Mutating a minibinder against a pyridoxamine 5'-phosphate oxidase putative domain-containing protein

The target, from Pseudomonadota: MDDLPAPPLGPEQAALLARRVSIMVASRDAQLRPHLMRALACRLSADRRVVTVLLPLRAAAQVLDDLRANRRVAMVCSEPTTNRTLQLKSDDAQVLGADAGDAAQAARHLEDFAAEIGELGLPAQVAQTVLAADDGIAAVRFTVREAFEQTPGLRAGKRLGSPG

The starting binder, 77 residues long: GRAEKIQIFVDEFGDGFELDALEELDPESADELIVYFLLQGLRAFAGDPVLDQFLKKNPGLDFDPNMSPEDFAEYLD

Predicted structure:
Amino acid sequence: MDDLPAPPLGPEQAALLARRVSIMVASRDAQLRPHLMRALACRLSADRRVVTVLLPLRAAAQVLDDLRANRRVAMVCSEPTTNRTLQLKSDDAQVLGADAGDAAQAARHLEDFAAEIGELGLPAQVAQTVLAADDGIAAVRFTVREAFEQTPGLRAGKRLGSPG
Amino acid sequence: GRAEKIQIFVDEFGDGFELDALEELDPESADELIVYFLLQGLRAFAGDPVLDQFLKKNPGLDFDPNMSPEDFAEYLD
């Protein structure tokens, strides 16, 4: 018997997170100074509750410091060819060391993203530049607390999984 | 104008938008990419006190993170 509430993400949102998406991670420090970093890849647990997002270790240092200090994270995923966009928020972010497969996952996502923007006529070098890995990867794991539709249109800004 | 609005966002939210790199790589597509990447970064702060505080400090901006990329491009102009 499952005592947990239903996850905020349904199968459609889980499918979007697995696509060739642009991923931005946002944080803030105690003075509300914002920091942003493009992520190298993400994955969602089979029960649609937990995200693991991969960040370039050195380039994301400010984001990682914020998350260690206050654990509050936002992530936006968007598919460039369709503008489908999803925002996730959490308060339990945990900074982890990379797993053995994380570099391979990031490399596959770079190839996928290059193909995605190639459908828009953009050169692969754009993907190589914005998803450049430094000499390390950090994983950030968080439980999806809130999810918002951000696809342009009538539903933009709506909380997903809200009580009716 | 456009350049001034972009600078206000970059001054507050930092250079994680990677706008200069995009302009250098593909100048012909740079305007579309700048609009998309800037909007994506700002959308991450939708509903966050950071964005609320920023908009209070800059009441003339009237920014809506739920804009389409097309509407955001017009907003920047």

The site spans target strands bearing nonpolar M24, P34, L36 and V76 alongside polar R28, R38, Q87 and K89. It extends to a target helix carrying V126 and V130, and to nearby loops. Below, target residues are marked as such, and all others belong to the binder.

Every structure and effect reported here comes from computational prediction, not measurement. Each variant is made from, and compared with, the working design, meaning the best so far.

1. Problem: F13 rests on target P34, R43 hydrogen-bonds to target T85, Q87 and Q150, and D48 pairs with target R28. Which way does F13I/R43A/D48E move binding? Solution: Downward; predicted binding deteriorates. I13 shifts to target L36 and E48 adds a salt bridge to target K89, but A43 loses the hydrogen bonds. That loss, or the missing aromatic ring at 13, may outweigh the gains.

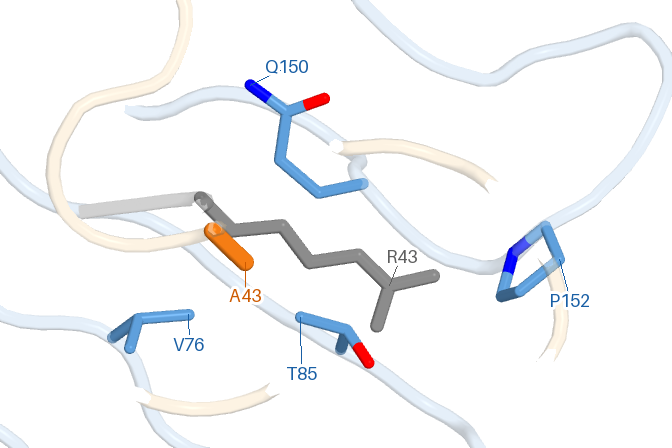
R43A near target V76, T85 and Q150, with the old side chain gray, the new one orange and target residues blue. These views use one predicted model apiece and draw its polar contacts as dashes; the text goes by what most predictions agree on, which may be fewer bonds.

2. Problem: G16 grazes target M24 and L36, Y36 hydrogen-bonds to target S78 and lies against target P80, and D77 has no steady partner. What is expected of G16A/Y36N/D77E? Solution: Binding is expected to stay about the same, so the starting design remains. A16 meets target L36, while N36 and E77 hold no contact. The tyrosine seems dispensable, unless A16 offsets its loss.

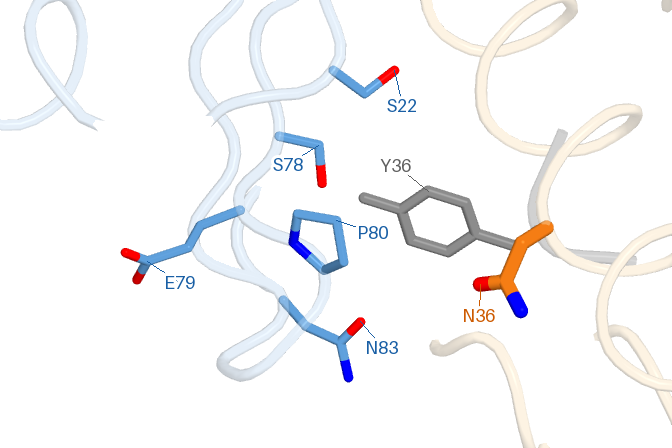
Y36N beside target S78, P80 and N83.

3. Problem: D15 has no stable contact, Y36 engages target S78 and P80, and Q53 brushes target L32. Is D15S/Y36R/Q53R predicted to improve on the working design? Solution: Yes, an improvement, and all three mutations carry forward. R53, in helix 3, packs against target L32, while S15 and R36 touch the target only lightly. Q40 gains a hydrogen bond to the backbone of target V76. These additions may explain the gain, but no single mutation can be credited.

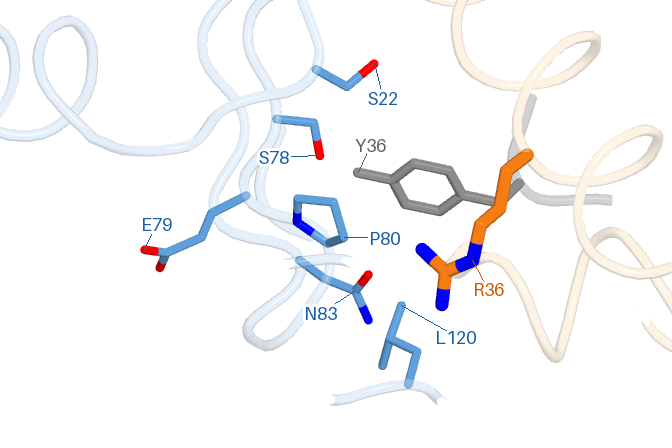
Y36R among target S78, P80, N83 and L120.

4. Problem: R43, in helix 2, lies against target V76, T85 and Q150. Does R43Q improve recognition of the target? Solution: Yes, predicted recognition improves, and Q43 joins the working design. It gives up target T85 but keeps the other packing and the backbone hydrogen bonds with target Q87 and Q150. Elsewhere, L25 reaches target P123, Q40 settles against target S22, and N66 bonds to the backbone of target G157. A shorter, neutral side chain may let the binder seat better.

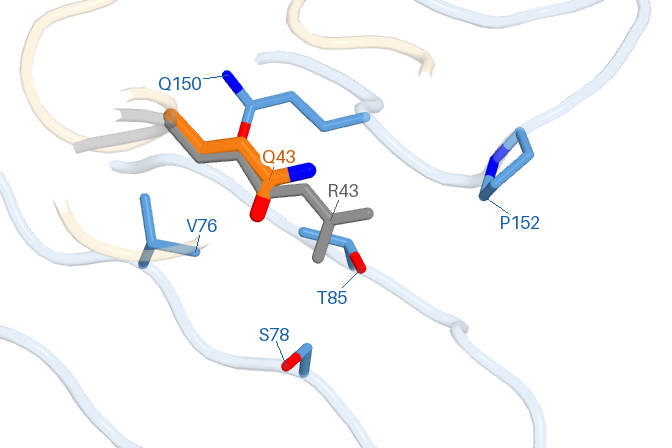
R43Q with target V76, T85 and Q150.

5. Problem: E12 leans on target P34, E24 has no steady partner, and S29 skims target L122 and P123. In which direction does E12A/E24K/S29T shift binding? Solution: Downward; modelled binding weakens. A12 scarcely reaches target P34, K24 stays free, and T29 makes only glancing contacts. Shortening residue 12 plausibly removes useful packing.

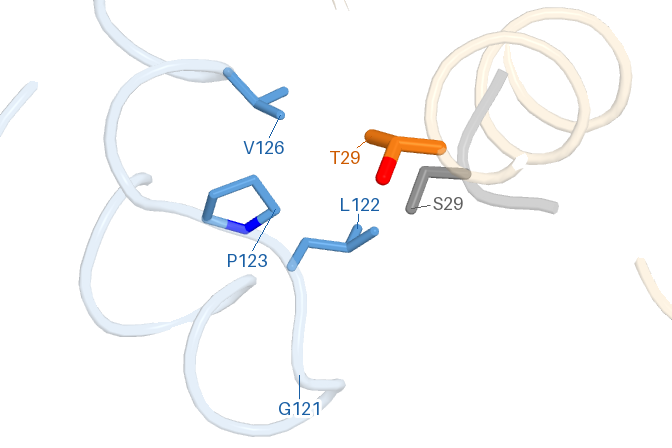
S29T near target L122, P123 and V126.

6. Problem: G16 grazes target L36, D20 lacks a stable contact, and R36 brushes target P80, N83 and L120. What should G16Y/D20S/R36V do? Solution: It is expected to diminish binding. Y16 packs against target L36, but S20 and V36 hold no contact, and Q40 loses interactions with target S22 and M24. Either the bulk at 16 or the branched valine in helix 2 might displace Q40.

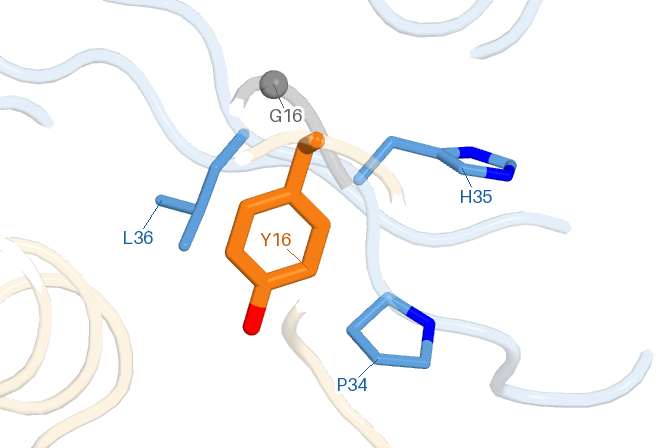
G16Y beside target P34, H35 and L36.

7. Problem: F13 sits on target P34, while E32 and R36 lightly touch the surface around target L120. Is F13N/E32D/R36Q predicted to be an improvement? Solution: No, a large step backward. N13 still meets target P34, D32 loses contact, and Q36 remains marginal. Q40 again loses its backbone bond and packing with target S22. A small polar amide is probably a poor substitute for an aromatic ring against proline, though the other mutations may contribute.

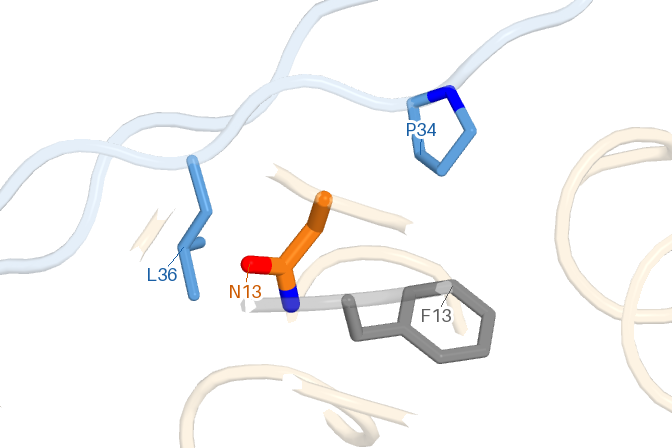
F13N with target P34 and L36.

8. Problem: F13 contacts target P34, F37 covers target M24, and E70 skims target N83. Does F13W/F37Y/E70L confer better recognition? Solution: No, computed recognition worsens. Both new rings keep their partners, L70 has none, and L25 slips off target P123. The larger ring or added hydroxyl may fit less well, but the contacts do not settle the cause.

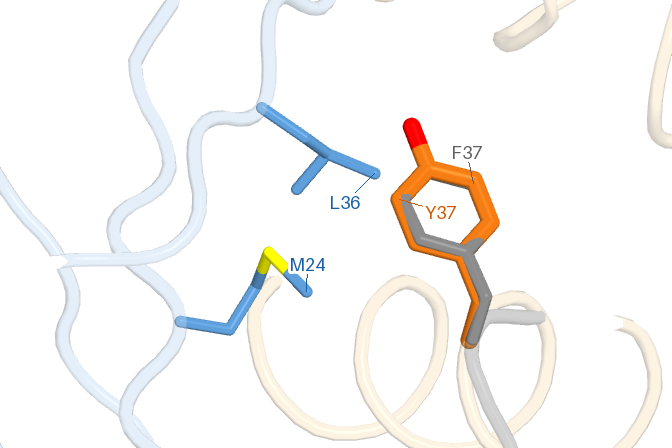
F37Y near target M24 and L36.

9. Problem: P69, in helix 4, rests against target N83. Which way does P69V move binding? Solution: Neither way, by prediction, so proline stays. V69 only grazes target N83, suggesting that this packing contributes little.

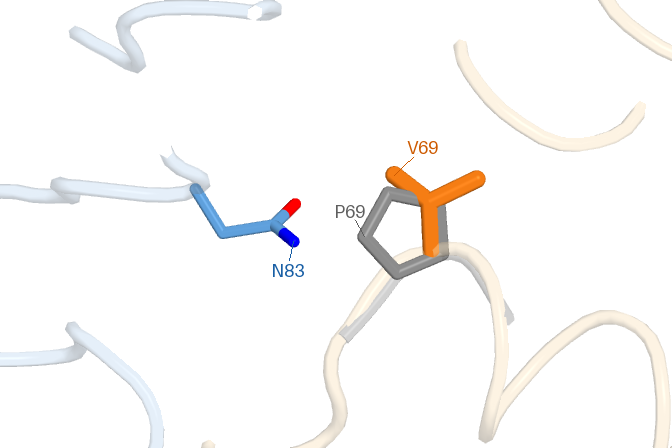
P69V beside target N83.

10. Problem: Loop residue F17 has no steady target contact in the working design. What is the expected effect of F17A? Solution: Binding is expected to diminish. A17 also touches nothing steadily, yet L25 loses target P123 and N66 loses its bond to target G157. The ring may support the binder's own shape and so act indirectly.

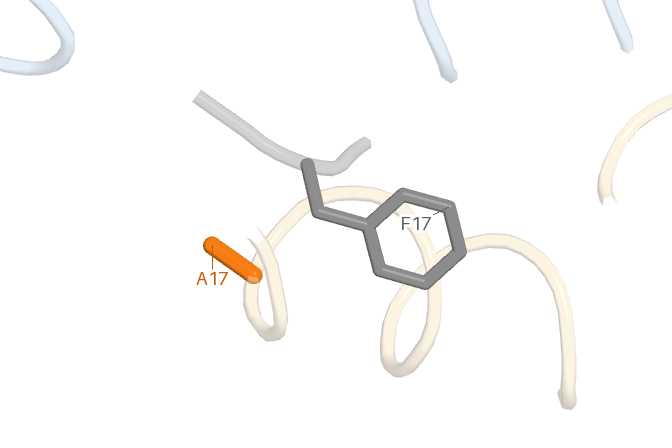
F17A, with the old binder overlaid on the new pose and no target residue close enough to draw.

11. Problem: E12, in helix 1, packs against target P34. Is E12A alone predicted to beat the working design? Solution: No, a step backward. Alanine hardly reaches the proline, and the links to target P123 and G157 disappear, although E70 gains a hydrogen bond to target N83. Glutamate's longer side chain probably helps position the helix, which could also account for variant 5.

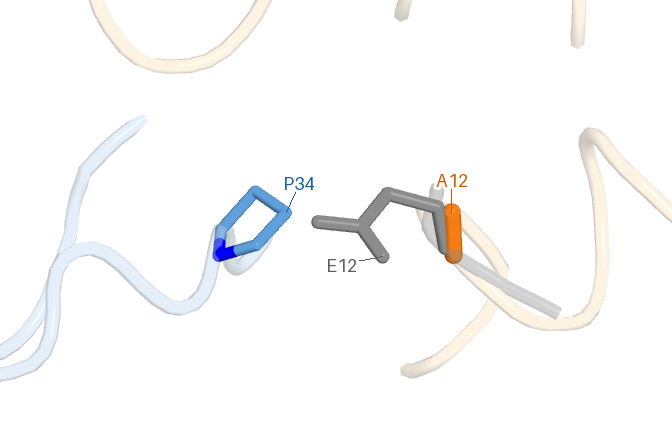
E12A next to target P34.

12. Problem: I8 has no stable target contact, G16 brushes target L36, and S29 grazes target L122 and P123. Does I8E/G16A/S29P improve recognition? Solution: No, predicted recognition worsens. A16 and P29 pack against target L36 and P123 respectively, but Q43 leaves target V76. Since G16A is tolerated in variant 2, proline in helix 2 or the new charge in helix 1 seems the likelier cause.

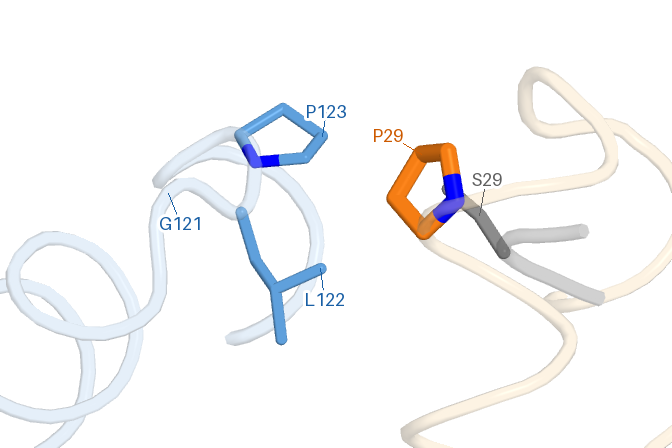
S29P near target G121, L122 and P123.

13. Problem: Loop residue L25 lies on target P123 and V126. In which direction does L25R take binding? Solution: Downward; computed binding deteriorates. R25 trades that packing for a hydrogen bond to target T129, and Q43 loses its packing with target V76 and Q150. This nonpolar patch apparently suits leucine better than a long, charged side chain.

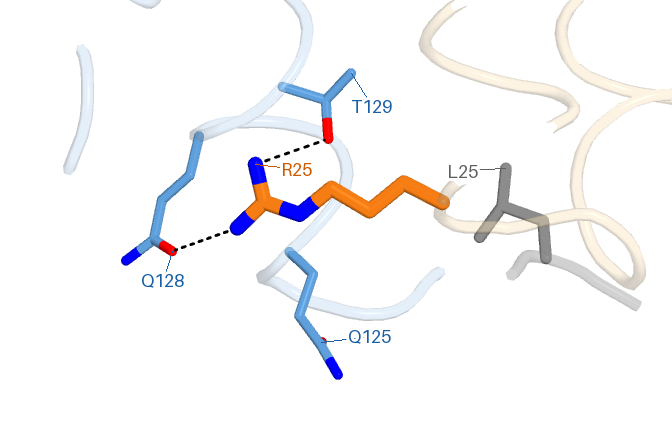
L25R with target Q125, Q128 and T129, the old binder overlaid on the new pose.

14. Problem: E18 forms a salt bridge with target R38, G41 skims target M24 and L36, and Q43 meets target V76 and Q150. What is expected from E18G/G41A/Q43R? Solution: It is expected to weaken binding. The salt bridge vanishes, A41 packs against target L36, and R43 regains target T85 as the links to target P123 and G157 go. Undoing variant 4 probably explains at least part of the decline.

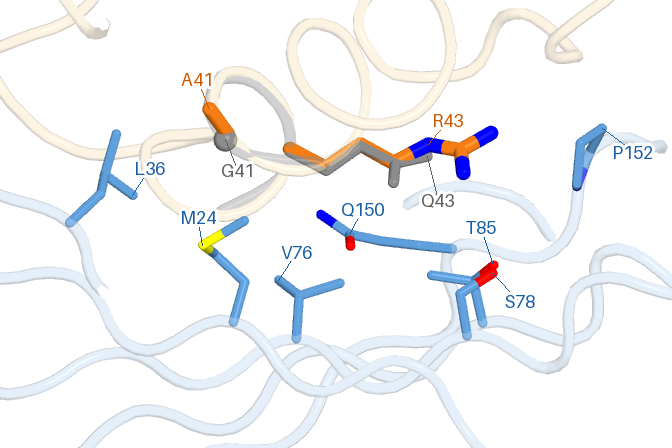
Q43R and G41A among target M24, L36, V76, T85 and Q150.

15. Problem: E12 contacts target P34, S29 brushes target L122 and P123, and A44 sits on target V76. Is E12A/S29L/A44G predicted to be an advance? Solution: No, roughly equal, and it is not kept. A12 and G44 lose packing, though the backbone bond to target Q87 survives. L29 covers target P123 and V126, and L22 reaches target T129 and V130. This added nonpolar contact may repay the cost of E12A.

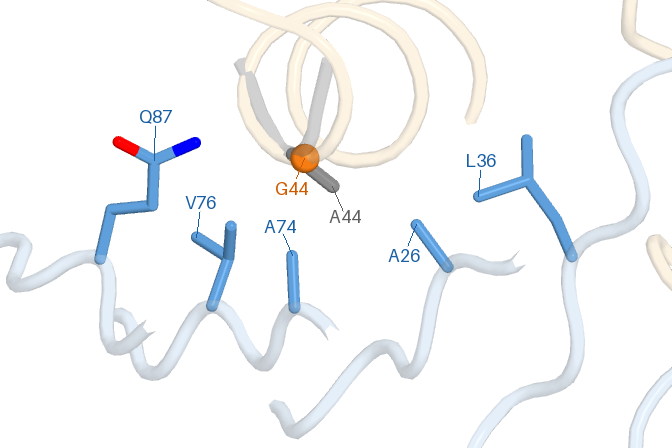
A44G amid target A26, L36, V76 and Q87.

16. Problem: F13 rests on target P34, A44 meets target V76, and E70 grazes target N83. Does F13L/A44L/E70L confer improved recognition? Solution: No, modelled recognition worsens greatly. L44 presses against target strand residues including M24, A26, L36 and A74, while L13 makes only faint contact and L70 none. Q40 and Q43 both lose packing. Leucine may overfill the space at 44, though losing F13 could matter as much.

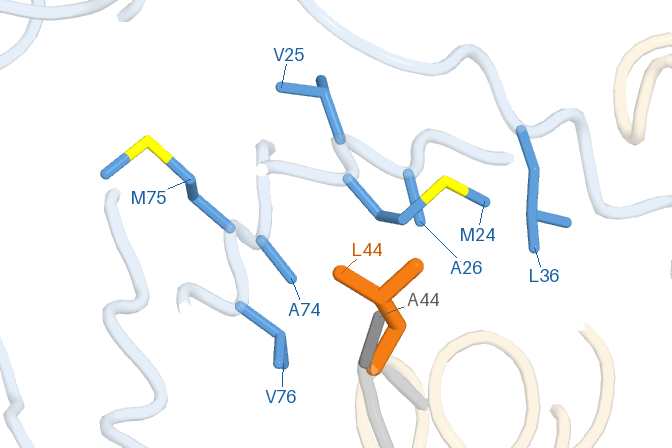
A44L among target M24, A26, L36, A74 and V76.

17. Problem: E18 pairs with target R38, A21 lies against target T129, and L33 touches target V126. Which way does E18P/A21R/L33M move binding? Solution: Predicted binding holds about level, so the working design stands. P18 loses the salt bridge and R21 makes only light contacts, while M33 extends to target V130 and L25 shifts to target Q125 and T129. Either the bridge matters little or the new packing compensates.

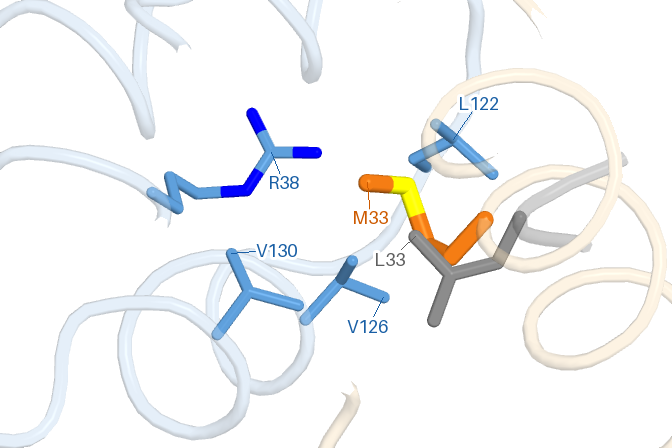
L33M near target R38, L122, V126 and V130.

The best design overall is variant 4, which carries D15S/Y36R/R43Q/Q53R and is predicted to bind better than the start: GRAEKIQIFVDEFGSGFELDALEELDPESADELIVRFLLQGLQAFAGDPVLDRFLKKNPGLDFDPNMSPEDFAEYLD

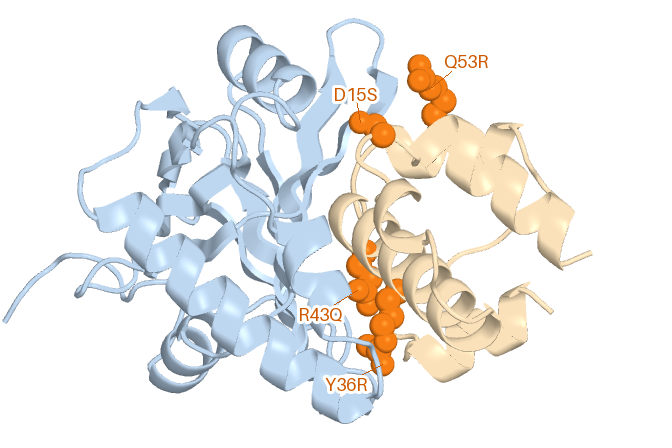
The whole final complex, with the target pale blue, the binder pale orange and side chains that differ from the start as orange spheres.

The predictions favor a binder that lays helix 2 across the target's strands. Aromatic F37 covers target M24, F45 covers target P34 and L36, and Q40 hydrogen-bonds to target S22 and V76. Residues 43, 44 and 46 make backbone hydrogen bonds with target Q87. Glutamine in place of arginine at 43 is the only gain traced to one mutation; S15, R36 and R53 are supported only as a set.

Around this core, the predictions favor E12 and F13 against target P34, nonpolar L25 against target P123 and V126, and F17 despite its lack of steady contact. They tolerate valine at 69 and, in one combination, loss of the E18 salt bridge. They argue against arginine at 25 and against alanine alone at 12 or 17. On the evidence of combined mutations only, they also discourage replacing F13 or enlarging A44, even when the larger side chain touches more of the target.